Minibinder mutants against a Streptococcus PepSY domain-containing protein

Target sequence: MKTKQKKIALKDSKITEDKVEQLRIKEEIDDGISVFDIDFNTKDSKYEYIISTKTGKIIDKSIEQKQWIVSDKEKSIIIDSNKAEVIALQDAGVVDKETIQVNVKEEFEDSLKVYEVRFKTEDKEYEYTIDVSGNILDKSIDTIDE

Starting binder sequence: NERRRRKVAYLAEKIRYYKEQGGRIARRLYRRAKRKAKLPLAAFLRKNYGLTPQEGYRYLRDEENARRVVREVLQ

All structures and outcomes here are model predictions, untested by experiment.

1. L39A shortened the binder's Leu39, in helix 2, which lay against target Trp68, Glu107, Phe108, Glu109 and Leu112. The mutant was predicted to bind far more weakly than the starting design. No reliable pose emerged, probably because a methyl group could not fill the leucine's place.

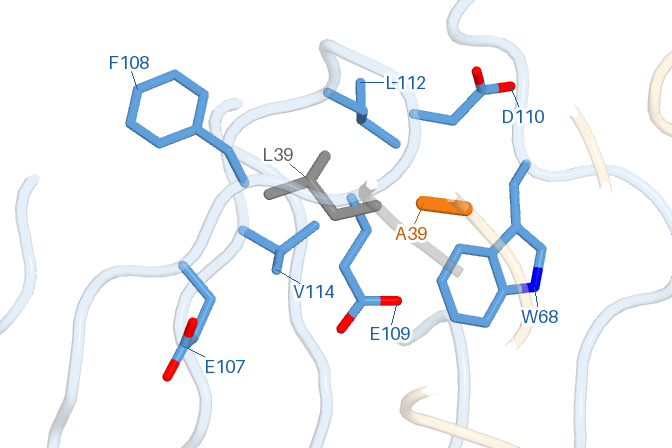
L39A near target Trp68, Phe108 and Leu112, with the old side chain gray, the new one orange and target residues blue. These views use one predicted model apiece and draw its polar contacts as dashes; the discussion ignores those that don't recur across predictions.

2. K36R/R61F changed Lys36 (helix 2), near the like-charged target Lys105, and Arg61 (helix 3), which grazed target Gln67. Predicted binding improved, and both mutations were kept. Arg36 still faced a positive charge, now target Arg118, while Phe61 rested on target Lys46, Glu64, Gln65 and Lys66. The ring may have covered their aliphatic stems, though neither mutation was isolated.

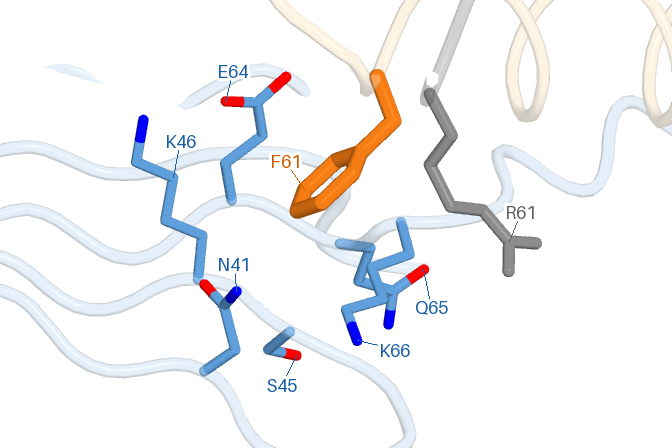
R61F near target Lys46, Glu64, Gln65 and Lys66, with the old binder laid onto the new pose.

3. G22K/R46L/P53L altered loop residue Gly22, which had no lasting target contact, plus Arg46 (helix 2) and Pro53 (helix 3), both against target Leu112. In the predictions, this mutant underperformed the best design so far. Leu53 still touched Leu112, but neither Lys22 nor Leu46 held a contact. Binder Lys7 also lost its salt bridge to target Glu109; no single cause stood out.

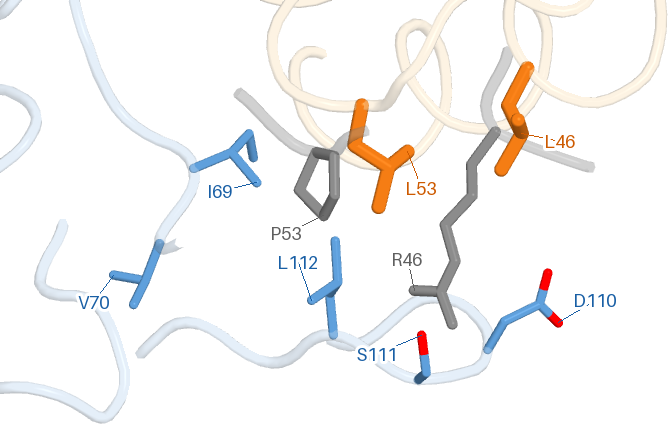
P53L and R46L near target Val70 and Leu112.

4. P53L/R58F replaced two helix 3 residues: Pro53, against target Leu112, and Arg58, hydrogen-bonded to target Gln67. Carrying these mutations, the binder was expected to bind far worse. The complex could not be modelled reliably. P53L had left a pose intact in mutant 3, so suspicion fell on R58F.

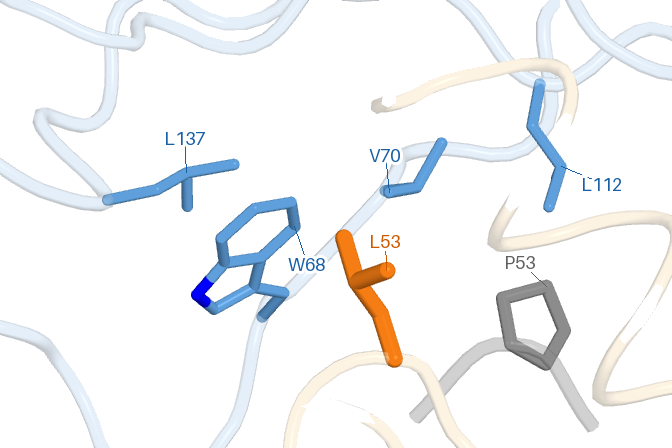
P53L near target Trp68, Val70, Leu112 and Leu137, laid onto the earlier design's pose.

5. Y17R/R58F changed Tyr17 (helix 1), which had no regular target partner, along with Arg58, the partner of target Gln67. Much weaker binding was predicted. Again no dependable pose was found, and the shared R58F was the likelier cause.

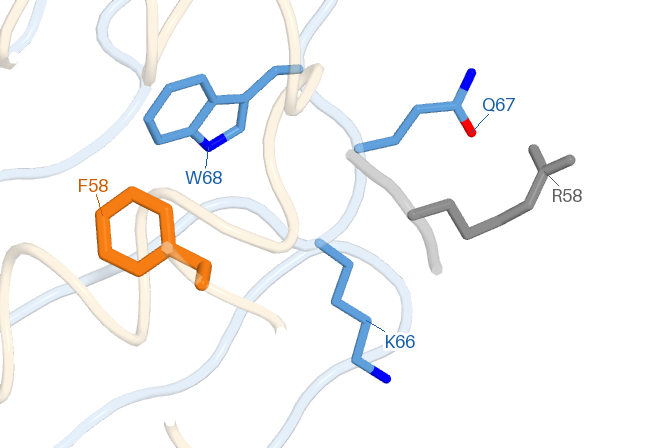
R58F near target Lys66, Gln67 and Trp68, laid onto the earlier design's pose.

6. R58F alone replaced the arginine that hydrogen-bonded to target Gln67. Computed binding deteriorated sharply. The binding mode was again uncertain, so this mutation could account for the previous two results by itself. A phenyl ring cannot make that hydrogen bond and presumably suited the polar site poorly.

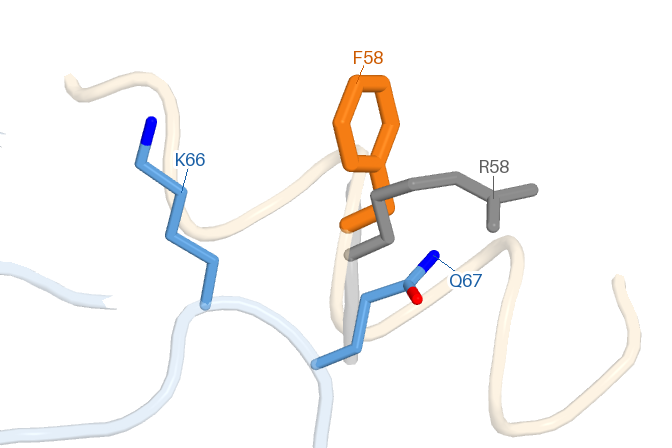
R58F near target Lys66 and Gln67.

7. R46L/P53L/G56A revisited Arg46 and Pro53, both on target Leu112, and changed Gly56 (helix 3), which had no stable target contact. As modelled, the mutant outperformed the best design so far, and all three mutations were carried forward. Both leucines now met Leu112, a good hydrophobic match. Ala56 stayed out of contact but may have steadied its helix, which could explain the contrast with mutant 3, although that one also carried G22K.

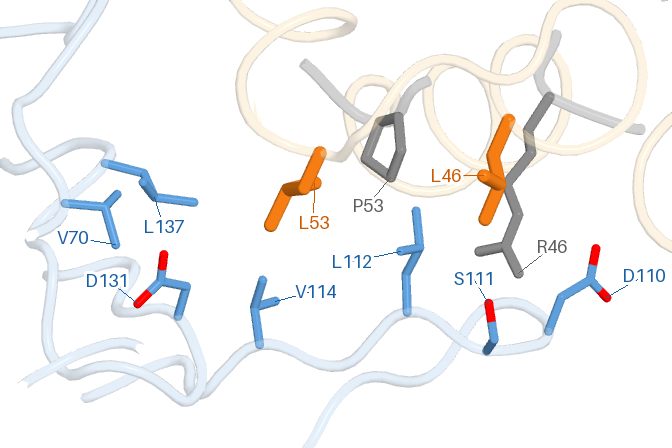
P53L and R46L near target Val70, Leu112 and Val114.

8. R28N/E63W removed salt bridges from Arg28 (helix 2) to target Asp60 and Asp142, and from Glu63 (helix 4) to target Lys46. With these mutations, the binder was predicted to bind like the best design so far, and neither was kept. Asn28 lost contact and Trp63 only brushed Lys46. Binder Arg35 gained polar contacts with target Glu116, Glu127 and Thr129, perhaps compensating.

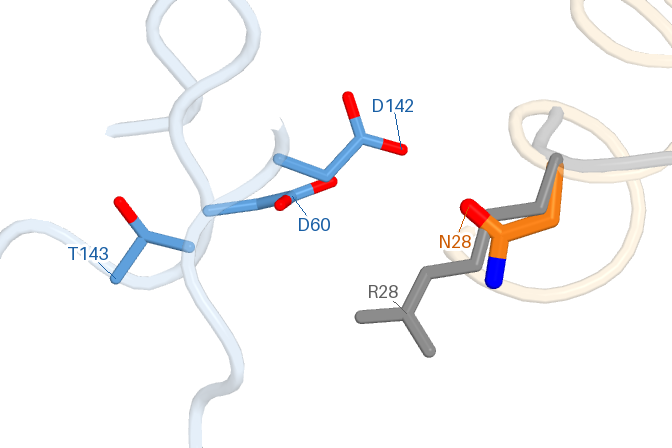
R28N near target Asp60, Asp142 and Thr143.

9. R28L/R35Y/A43Y changed three helix 2 residues: Arg28, paired with target Asp60 and Asp142; Arg35, paired with target Glu127 and resting on Asp138; and Ala43, against target Glu109. Predicted binding was weaker than for the best design so far. Leu28 hardly reached Asp142, while Tyr35 hydrogen-bonded to target Glu127, Thr129 and Asp138, and Tyr43 to the backbone of target Leu112. These gains may not have repaid the lost salt bridges, including those of binder Lys7 and Arg32.

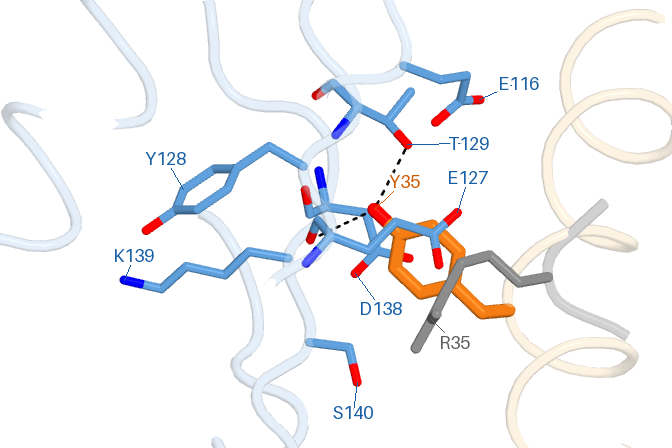
R35Y near target Glu127, Thr129, Asp138 and Ser140.

10. R31A/A43Q/Q54M altered Arg31 (helix 2), salt-bridged to target Asp142; Ala43, against target Glu109; and Gln54 (helix 3), hydrogen-bonded to the backbone of target Trp68. The computed result was a large loss of binding. Ala31 no longer reached the target, Gln43 hydrogen-bonded to target Asp110, and Met54 lay against target Trp68, Asp72, Asn135 and Leu137. Losing the polar contacts at 31 and 54 was a plausible cause, though the effects were not separated.

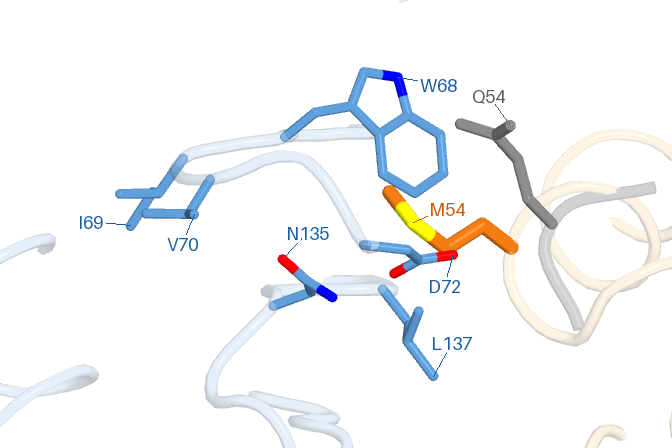
Q54M near target Trp68, Asp72, Asn135 and Leu137.

11. G22K/Y57T changed the non-contacting Gly22 and Tyr57 (helix 3), which leaned on target Trp68 and Leu137. This mutant beat the best design so far in the predictions, and both mutations were retained. Lys22 found no steady partner, whereas Thr57 nestled against target Gln67 and Trp68 and hydrogen-bonded to the Trp68 backbone. A small hydroxyl-bearing side chain may have suited this strand edge, although Lys22 could have helped indirectly.

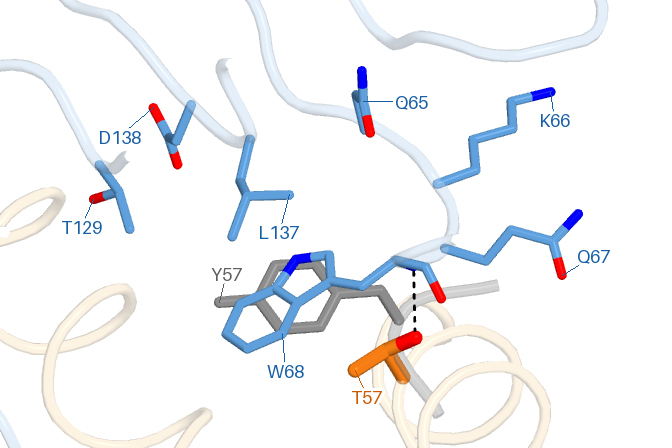
Y57T near target Gln67, Trp68 and Leu137.

12. L39Y/T57Y put tyrosines in place of Leu39, seated among target Trp68, Phe108, Leu112 and Val114, and Thr57, bonded to the Trp68 backbone. Carrying both, the binder was expected to bind far worse. Tyr39 made several hydrogen bonds to the target backbone but lost Trp68, and Tyr57 exchanged the threonine's bond for one to target Asp138. Together with L39A, this suggested that position 39 needed a mid-sized hydrophobe, though T57Y may have shared the blame.

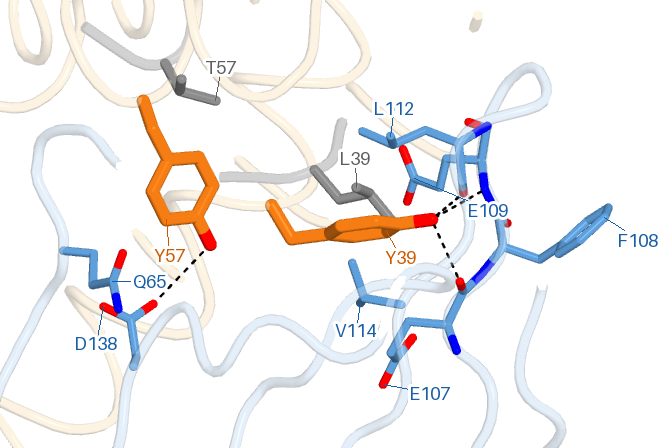
L39Y and T57Y near target Phe108, Leu112, Val114 and Asp138.

13. R36K/F61R restored the starting residues in place of Arg36, which skimmed target Glu107, and Phe61, which covered target Lys46, Glu64 and Lys66. Much weaker binding was predicted. The binder shifted on the target, Lys36 held no contact and Arg61 only grazed target Gln67. This supported the pair from mutant 2, with the ring's packing its likelier contribution.

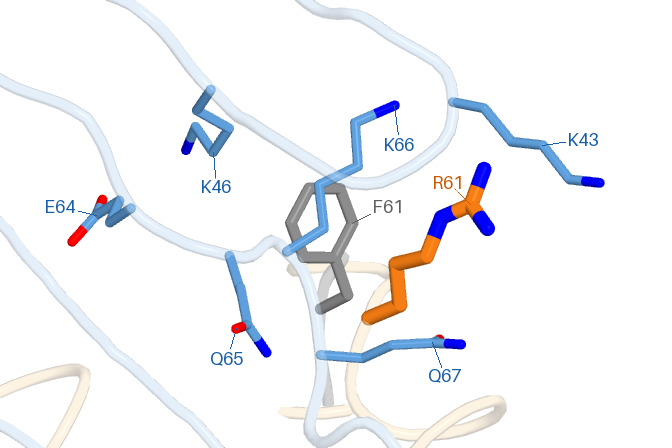
F61R near target Lys46, Glu64, Lys66 and Gln67.

14. R28K/T57Y/F61S changed Arg28, now paired with target Glu125 and Asp142; Thr57, against target Gln67 and Trp68; and Phe61, on target Lys46, Glu64 and Lys66. Modelled binding deteriorated. Lys28 scarcely reached its two acids, Tyr57 moved to target Thr129, Leu137 and Asp138, and Ser61 retained only Lys66. Helix 3 had probably lost part of its grip.

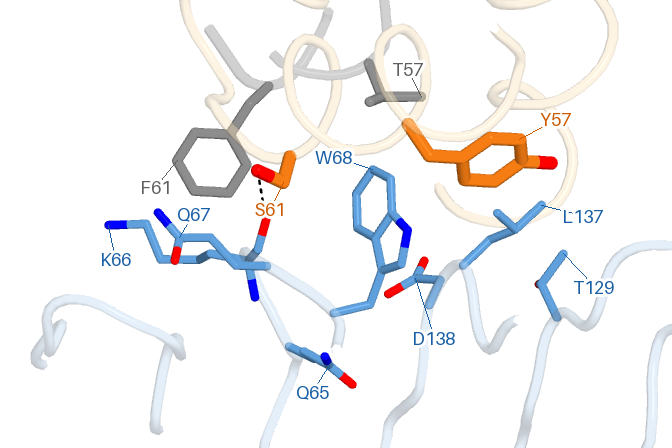
T57Y and F61S near target Lys66, Trp68, Leu137 and Asp138.

15. R35L replaced Arg35, which formed salt bridges with target Glu127 and Asp138. The mutant was predicted to outperform the best design so far, and R35L was kept. Leu35 lay against target Thr129 and Asp138, and neighboring binder Arg36 gained a salt bridge to target Glu116. Compact packing on the sheet, with less crowding of positive charges, may have outweighed the lost bridges. The bulkier tyrosine had been tried only alongside other mutations.

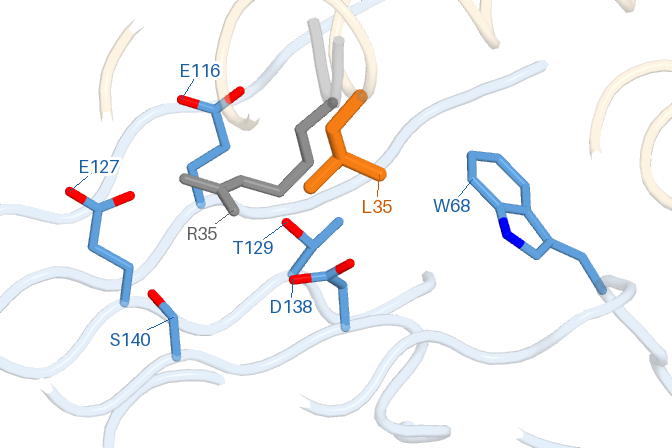
R35L near target Glu127, Thr129 and Asp138.

16. K22Y/R28K changed Lys22, which had no lasting target contact, and Arg28, paired with target Glu125 and Asp142. With these mutations, the binder was expected to bind about as well as the best design so far, and neither was adopted. Tyr22 stayed clear of the target and Lys28 kept both salt bridges, so either positive side chain apparently served.

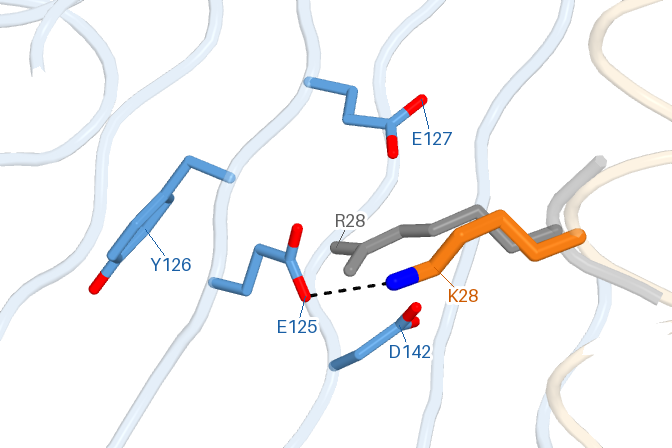
R28K near target Glu125, Glu127 and Asp142.

Mutant 15 was the best design overall, carrying G22K/R35L/K36R/R46L/P53L/G56A/Y57T/R61F. It had a confidently modelled interface and was predicted to bind far better than the starting design.

Final binder sequence: NERRRRKVAYLAEKIRYYKEQKGRIARRLYRRAKLRAKLPLAAFLLKNYGLTLQEATRYLFDEENARRVVREVLQ

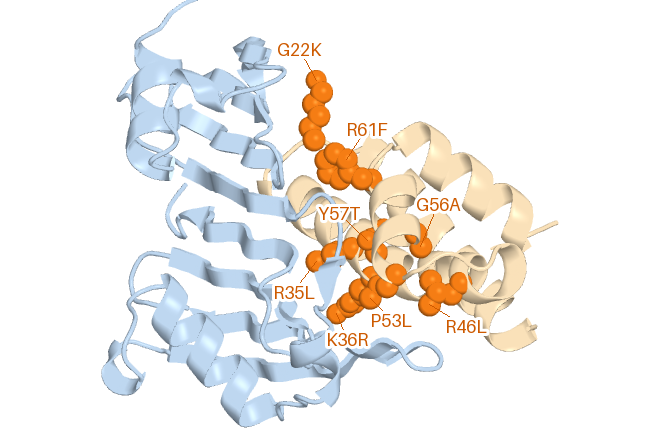
The final complex, with the target pale blue, the binder pale orange and side chains that differ from the start as orange spheres.

The predictions favored a hydrophobic center on binder helices 2 and 3. Leu39 sat among target Trp68, Phe108, Leu112 and Val114, Leu46 and Leu53 met Leu112, and Leu35 covered target Thr129 and Asp138. Along target residues 64 to 68, the favored designs combined Phe61 with polar Gln54, Thr57 and Arg58.

Around this center, positive side chains matched the acidic surface. Binder Arg4 and Lys7 paired with target Glu109, Arg24 and Arg27 with Asp60, Arg31 with Asp138, Arg32 with Glu127, Arg36 with Glu107 and Glu116, and Lys38 with Glu64. Binder positions 22 and 28 appeared more forgiving.

The clearest mutations to avoid were L39A and R58F, each highly damaging alone in the models. Tyrosine at 39 or 57, loss of Phe61, and removal of Arg31 and Gln54 were also disfavored, though only in combinations. Extra hydrogen bonds from large side chains did not ensure better predicted binding.